Side-chain swaps in a minibinder for a DUF488 family protein

A histidine on a surface helix, flanked by arginines and hydrophobic side chains, marked the middle of the binding site on the target, a DUF488 family protein from Eubacteriales. Facing it was a 76-residue minibinder. Structures were computed rather than measured, as was each verdict on whether a swap strengthened binding, weakened it or left it alone.

Target sequence: MKNKISGKVYTASVSRIKELAEFCAEIWLITRAGKDIAGTIRVRGLSPGPALYQDYLEKWKDADPERWWPQYQARFKEELKQPEKRAALHRLWLLLREGKNVALVCFCPDYRYCHRTIVGDLLREKGVAVEEMSPLADRKERKSGEFFIQEAFNFGL

Starting binder: DDEDWDEWGEKAERAIKKFKKKLGSVSRSDEEEILYSFALFYANGKIDAESAFIKLLKKKGFTVEEIKEMLREVLQ

Structure prediction before any mutation:
């Protein structure tokens, strides 16, 4: 029997950091830029790369995310093969194997159109227990397409 | 990628352990550099000669070929 990952991953917005600190060994801020947040470790390796982020700003941020999310998702999945992102995933695996819980947080209000969910889904495919902390994850419906980020907070997407 | 996650993580653990022995004490930042170098070698068969980790090994007297061989051993 292969060793099982025993630690759990939580995906959430930064608004849940105080709650997450009660049961997560580490809270990873997976944004490329923006202010540092106390109690987190910034892991740019799990944020969107500059080219993908630039296309988002130039082409997609003001459009219905249902029109662009499939392309964004495909490109971010390809970015996960890059050595920087693989290194971040290796570190995460080591923590989870030690039984430590880790939170992945970003600024996005809608988890459906957030790279944290892409990472969470990958981890679930690998057998990791992953829980999204958005209250919206408990609902069957959400208003489509509303995604609001100011320039100073956009580096997280 | 169809890579086995547990096997991948075990190789990453071996990489950290191996290079900790060669370097002595390492910081978390040094461990991140080891993971980066391993991920690059695993994906592409290459090393980044400009990385702080590779430069440190060269300062300790390891050649590029010795570094590559140590990385190959981790992959097994």
């Amino acid at each position: 029997m292969k060793n099982k990952i025993s630690g759990k991953v939580y995906t959430a917005s930064v608004s849940r950091i105080k709650e997450l600190a009660e049961f997560c060994a580490e809270i990873w801020l997976i944004t490329r830029a923006g202010k540092d947040i106390a109690g987190t470790i910034r892991v740019r390796g799990l944020s969107p790369g500059p080219a993908l982020y630039q296309d988002y700003l130039e082409k997609w941020k003001d459009a219905d995310p249902e029109r662009w999310w499939p392309q964004y998702q495909a490109r971010f999945k390809e970015e996960l093969k890059q050595p920087e992102k693989r290194a971040a995933l290796h570190r995460l695996w080591l923590l989870l194997r030690e039984g430590k819980n880790v939170a992945l947080v970003c600024f996005c209000p809608d988890y459906r159109y957030c790279h944290r969910t892409i990472v969470g889904d990958l981890l679930r495919e690998k057998g990791v227990a992953v829980e999204e902390m958005s209250p919206l994850a408990d609902r069957k419906e959400r208003k489509s397409g509303e995604f609001f980020i100011q320039e100073a907070f956009n580096f997280g997407l | 990628d169809d890579e086995d996650w547990d096997e991948w993580g075990e190789k990453a653990e071996r990489a950290i352990k191996k290079f900790k022995k060669k370097l002595g004490s390492v910081s978390r930042s040094d461990e991140e550099e080891i993971l980066y170098s391993f991920a690059l070698f695993y994906a592409n068969g290459k090393i980044d000669a400009e990385s702080a980790f590779i430069k440190l090994l060269k300062k300790k007297g390891f050649t590029v070929e010795e570094i590559k061989e140590m990385l190959r051993e981790v992959l097994q």

The binder met the target mainly through two helices. On the first, W5 lay among target L89, W93, L123 and K126, while W8 and A12 leaned on the central histidine, H90. The second covered target P83 and A87 and formed salt bridges with R91 and E26. Each mutant was made from, and compared with, the best design so far, called the parent sequence.

The first mutant carried A43Y, at a second-helix alanine with no lasting contact to the target. Predicted affinity was lower, and the swap was dropped. The complex could not be modelled with confidence, so the cause was uncertain. Possibly the tyrosine lacked room, as binder W8 already occupied the nearby surface of target R86 and H90.

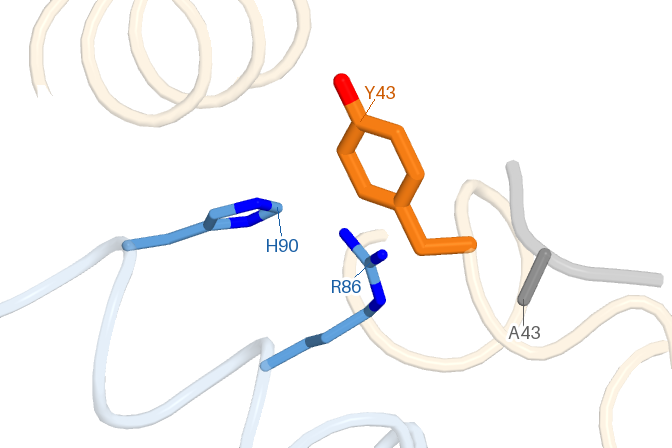
A43Y is overlaid on the parent pose, with the old side chain gray, the new one orange, and target R86 and H90 blue. In every panel, a dashed line is a polar contact in that particular model; only those that persist from model to model count as bonds in the text.

N44K changed the next residue along, an asparagine that also had no regular partner on the target. This swap was expected to hurt. No reliable pose emerged, although an added positive charge might have been unwelcome near an arginine-rich helix.

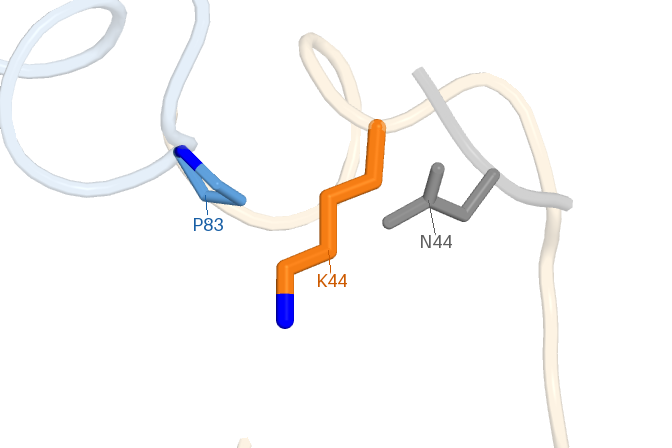
N44K is laid onto the parent pose beside target P83.

D6E and K18V came together in the first helix. D6 grazed target K2, N3, I5 and W93, whereas K18 made no consistent contact. The mutant was inferior by the score and could not be placed reliably. Either the longer acid or the valine, a poor helix former, could have been responsible.

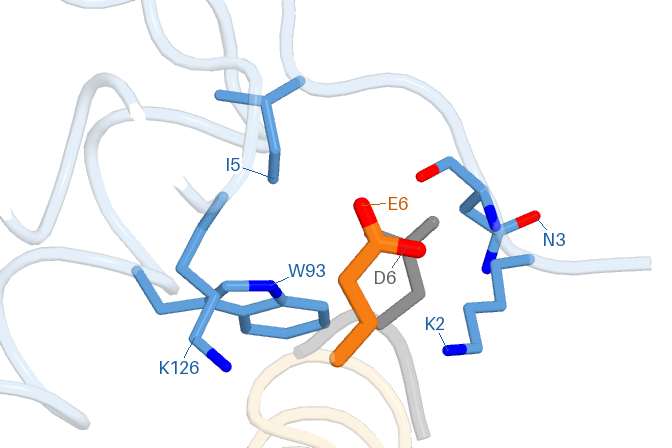
D6E is shown with target K2, N3, I5, W93 and K126.

L35I moved the branch point of a second-helix leucine that rested against target A87, H90 and R91. Predicted affinity was essentially unchanged, and the parent sequence kept its leucine. Isoleucine held A87 and R91 but no longer reached H90. Among other shifts, binder D6 gained a hydrogen bond to target W93 while binder E13 lost its salt bridge to target R97, so gains and losses may have cancelled.

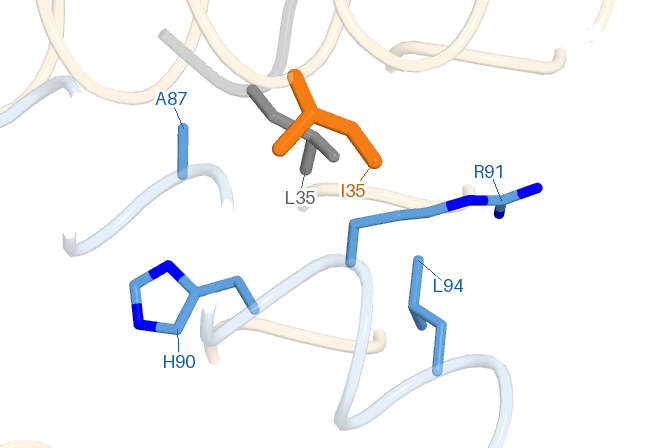
L35I appears among target A87, H90, R91 and L94.

F38D put an aspartate in place of a second-helix phenylalanine that lay against target H90. Predicted affinity fell, and no dependable structure resulted. A short, charged side chain probably could not replace the ring's nonpolar surface, and shielding a charge from water is costly.

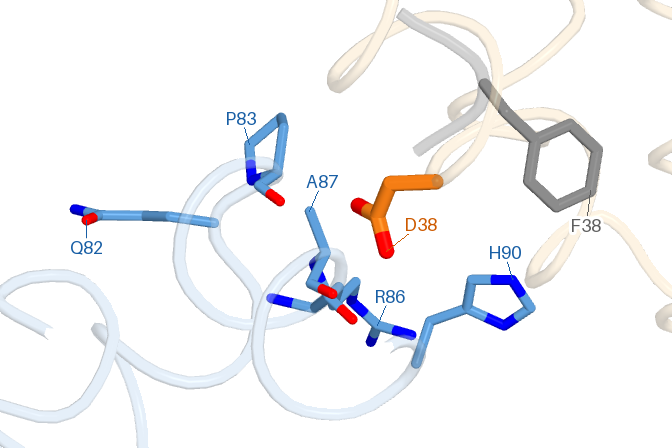
F38D is shown with target Q82, P83, R86, A87 and H90.

W5Y exchanged one aromatic residue for another where the binder nestled among target L89, W93, L123 and K126. By the score, the mutant was inferior, leaving the starting design as the parent sequence. Its placement was uncertain, but tyrosine's single ring plausibly covered less of this largely hydrophobic patch than tryptophan's fused pair.

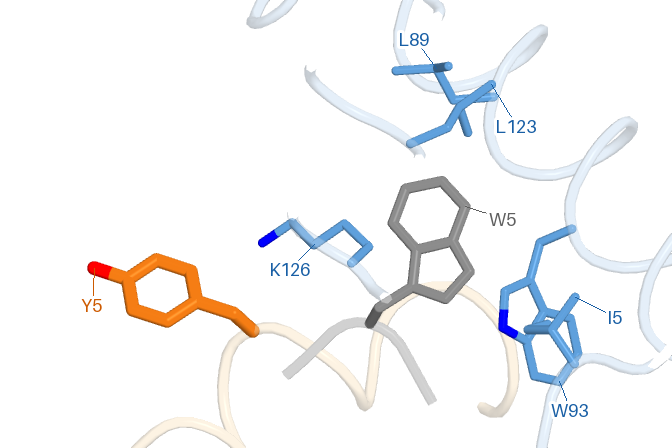
W5Y is overlaid on the parent pose near target L89, W93, L123 and K126.

The next mutant combined E13Y and L40K. In the first helix, E13 touched target L94 and formed a salt bridge with R97; in the second, L40 sat on target P83. Predicted affinity was higher, and both swaps entered the parent sequence. Y13 lay against L94 and R97, K40 still touched P83, and binder E10 took over the salt bridge to R97. The binder may thus have gained nonpolar contact without giving up a charge pair, though neither swap could be credited alone.

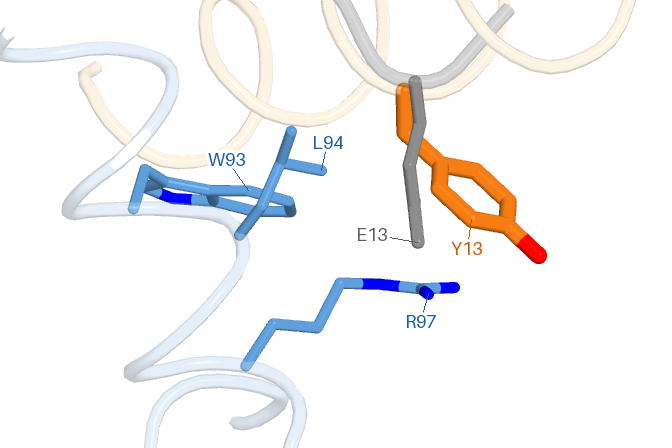
E13Y is shown facing target W93, L94 and R97.

W8V was then paired with A43Y. W8 pressed on target R86 and H90 and hydrogen-bonded to the histidine, while A43 still had no stable contact. The pair was expected to help, and both swaps were carried forward. V8 kept a contact with H90, and Y43 took up the tryptophan's former role, touching R86 and H90 and supplying the hydrogen bond. Binder E32 lost its salt bridge to target R91. Since A43Y had scored worse in the starting design, the smaller valine probably made room for the tyrosine. The worth of a swap can depend on its neighbours.

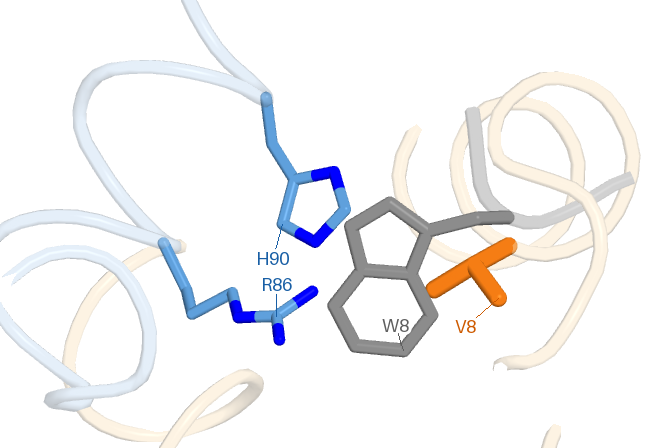
W8V is drawn beside target R86 and H90.

G9V and L35Y enlarged one residue in each helix. G9 only brushed target H90 and W93, and L35 now contacted target A87, R91 and L94. Predicted affinity was far lower. V9 touched H90, W93, L94 and R97, while Y35 lay on A87, H90 and R91 and hydrogen-bonded to the backbone of A87 and R91. However, binder W5, Y13 and A39 lost their respective contacts with target L123, R97 and P83. The added bulk may have made local contacts at the expense of the wider fit.

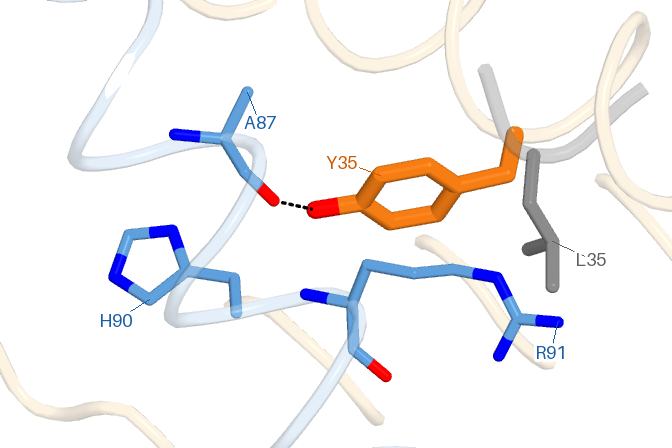
L35Y is shown with target A87, H90 and R91, with the parent binder laid onto the new pose.

Another mutant joined G9W, at the same glycine near target H90 and W93, with Y36F, which removed the hydroxyl from a tyrosine lying on target P83 and E84. It was far inferior by the score and gave no trustworthy pose. Crowding by the tryptophan was a plausible cause, but the missing hydroxyl could also have mattered.

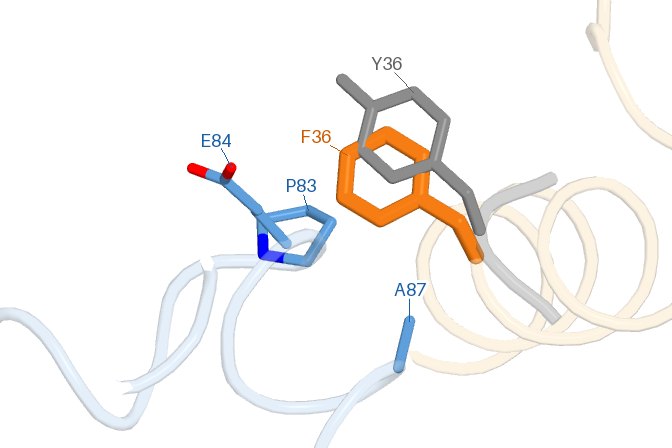
Y36F is overlaid on the parent pose near target P83, E84 and A87.

W5T and G9Y redistributed bulk along the first helix, away from the position contacting target L89, W93, L123 and K126 and onto the glycine skimming H90 and W93. These swaps were expected to hurt badly. The binding geometry was unresolved, but threonine probably left the hydrophobic patch uncovered, and tyrosine may have been too large for position 9.

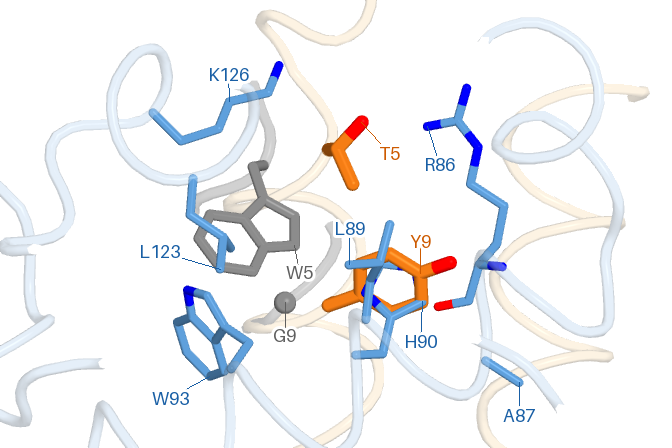
W5T and G9Y are laid onto the parent pose among target residues including L89, H90, W93 and L123.

R28Q and E31Y removed two charges from the second helix. R28 formed a salt bridge with target E26 while sitting near the like-charged target R91, and E31 paired with R91. Predicted affinity dropped sharply, with no reliable model of the complex. Giving up the salt bridges likely outweighed any relief of repulsion between the arginines, though the swaps were not tested separately.

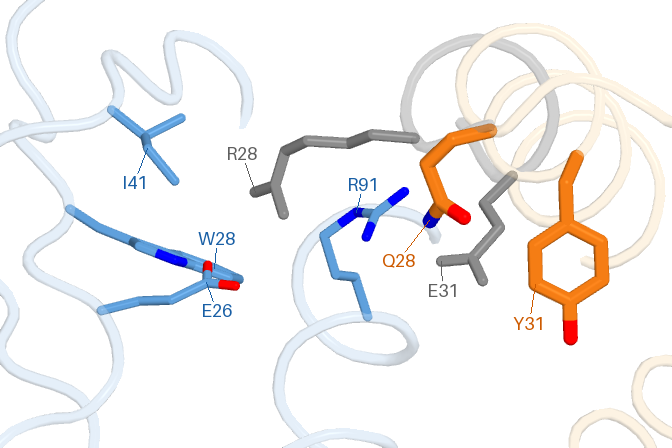
R28Q and E31Y are overlaid on the parent pose with target E26, W28, I41 and R91.

E10K reversed the charge of a first-helix glutamate that touched target K4 and R97 and formed a salt bridge with the latter. The mutant was greatly inferior by the score. K10 found no steady partner, the binder shifted, and its Y43 no longer packed against target H90. Because this swap came alone, it offered good evidence that position 10 favored a negative charge over a positive one opposite R97.

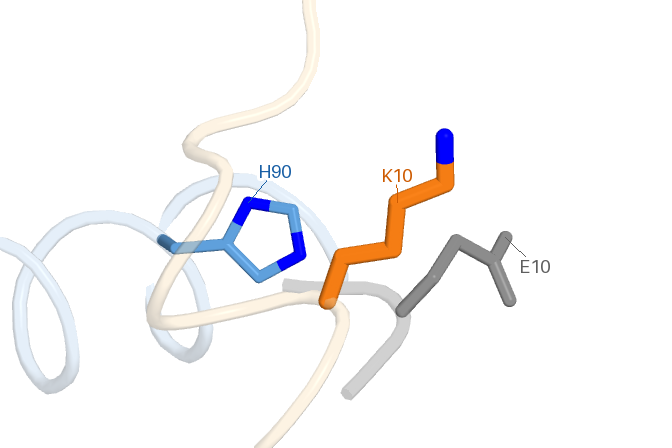
E10K is shown with target H90, with the parent binder superimposed on the new pose.

Y13E and K40L restored two starting residues, replacing the tyrosine on target L94 and R97 and the lysine on target P83. Predicted affinity was much lower, and the binder could not be positioned with confidence. This agreed with the earlier gain from the opposite pair of swaps, again without showing which position mattered more.

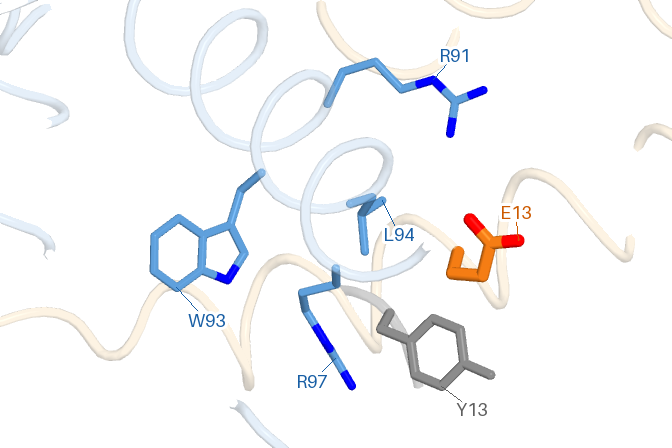
Y13E appears with target R91, W93, L94 and R97.

D6L and G9I introduced hydrophobic side chains at two positions in light contact, D6 with target K2 and W93, and G9 with target H90 and W93. The combination was expected to hurt considerably. L6 reached W93 and K126, I9 met H90 and W93, and binder D4 gained a salt bridge to target K126. Yet binder W5 lost target L123, and binder Y43 lost both its packing and its hydrogen bond with H90. As with valine, bulk at position 9 may have displaced more useful contacts.

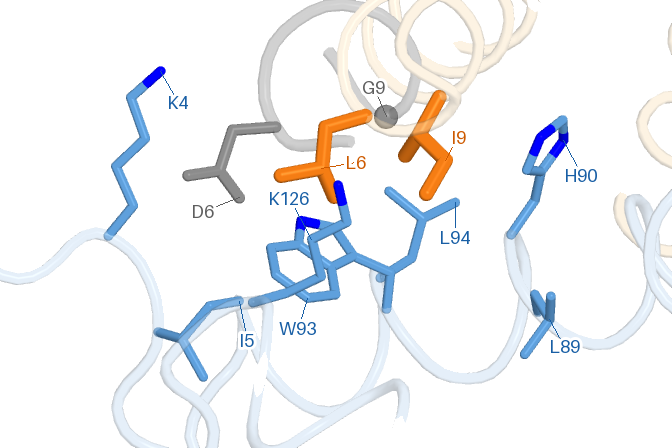
D6L and G9I are shown among target residues including H90, W93, L94 and K126.

L35K and A39V altered neighbouring turns of the second helix, where L35 touched target A87, R91 and L94 and A39 fitted against target P83 and A87. By the score, this mutant was far inferior, and no credible pose was found. Lysine would have brought a positive charge close to R91, and valine may have overfilled the alanine's space; either could account for the result.

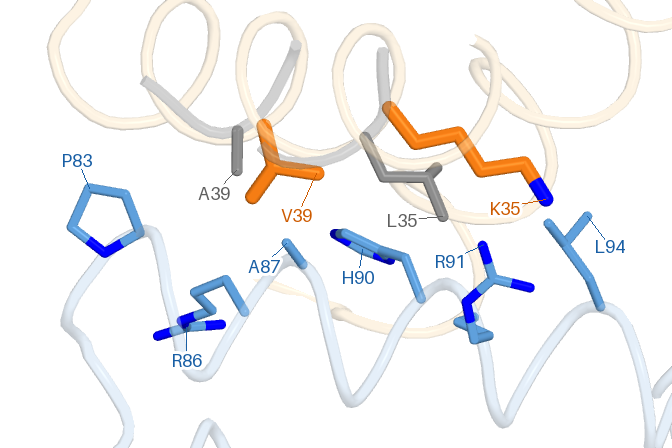
L35K and A39V are laid onto the parent pose near target P83, A87, R91 and L94.

Y13H placed a smaller, more polar ring where tyrosine lay against target L94 and R97. Predicted affinity was far higher, and the swap joined the parent sequence. H13 touched only L94, but binder E32 regained its salt bridge to target R91 and binder F38 settled against target H90. The local contacts did not explain so large a gain. Perhaps the compact ring allowed the second helix to seat better.

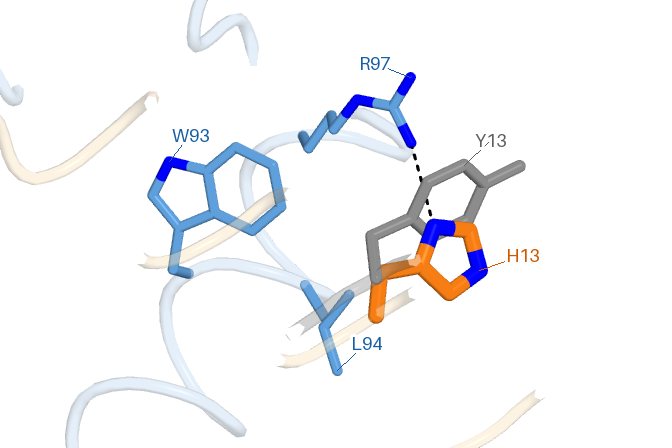
Y13H is drawn with target W93, L94 and R97.

E10D and E32H changed two glutamates. E10 touched target W93 and paired with R97, while E32 lay along target R91 and formed a salt bridge with it. The swaps were expected to hurt and were not kept. D10 preserved the bridge to R97 but not the W93 contact, and H32 touched target W28, V43 and R91 without a salt bridge. Elsewhere, binder W5 traded contacts and binder A12 lost target H90. The shorter reach at position 10 or the missing charge at 32 may have outweighed the new contacts.

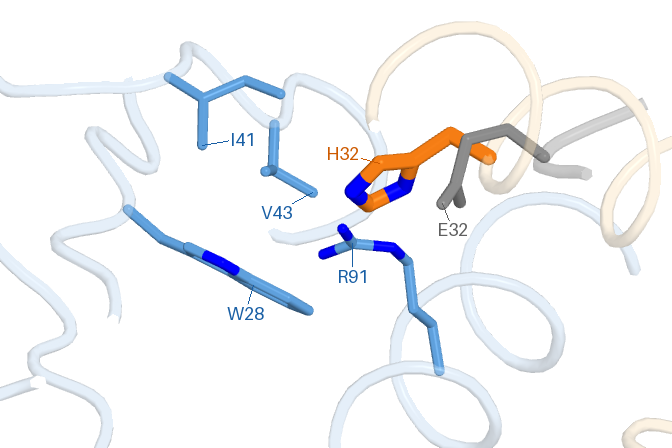
E32H is shown beside target W28, I41, V43 and R91.

The best design overall carried W8V, E13H, L40K and A43Y relative to the start. Its predicted affinity was far higher than that of the starting binder, and its interface was modelled with confidence.

Final binder: DDEDWDEVGEKAHRAIKKFKKKLGSVSRSDEEEILYSFAKFYYNGKIDAESAFIKLLKKKGFTVEEIKEMLREVLQ

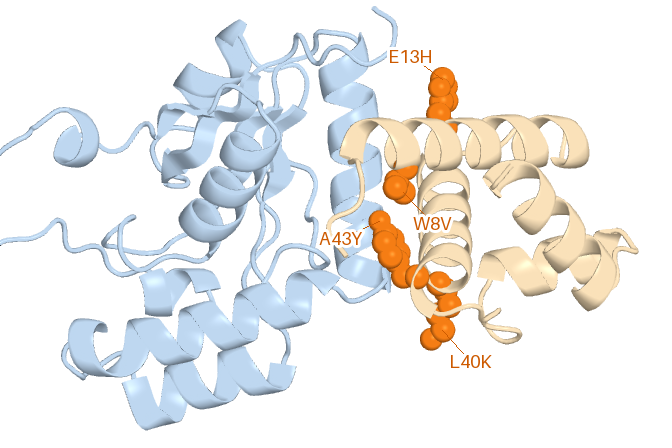
The whole final complex is shown with the target pale blue, the binder pale orange, and side chains that differ from the start as orange spheres.

The predictions favored a binder that surrounded target H90 without crowding it. Binder V8, A12 and F38 provided nonpolar contact there, and Y43 added a ring and a hydrogen bond, scoring well when position 8 was small. Tryptophan at binder position 5 was preferred to tyrosine for the patch around target W93 and L123. At position 13, against target L94, histidine was much preferred to tyrosine. Along target P83 to R91, the favored binder offered leucine at 35, where isoleucine was about equal, together with Y36, a small A39 and K40, although those last three were never varied alone.

Around this core, the predictions favored complementary charges: binder E10 opposite target R97, binder E31 and E32 opposite target R91, and binder R28 opposite target E26. They disfavored lysine at 10, aspartate at 38, and the mutants that replaced the charged residues at 28, 31 or 32. Every mutant that enlarged binder G9 scored far worse, always in company with a second swap, so glycine remained the safest choice there. Extra bulk tended to score poorly when its new contacts came at the cost of those already made by W5 and Y43.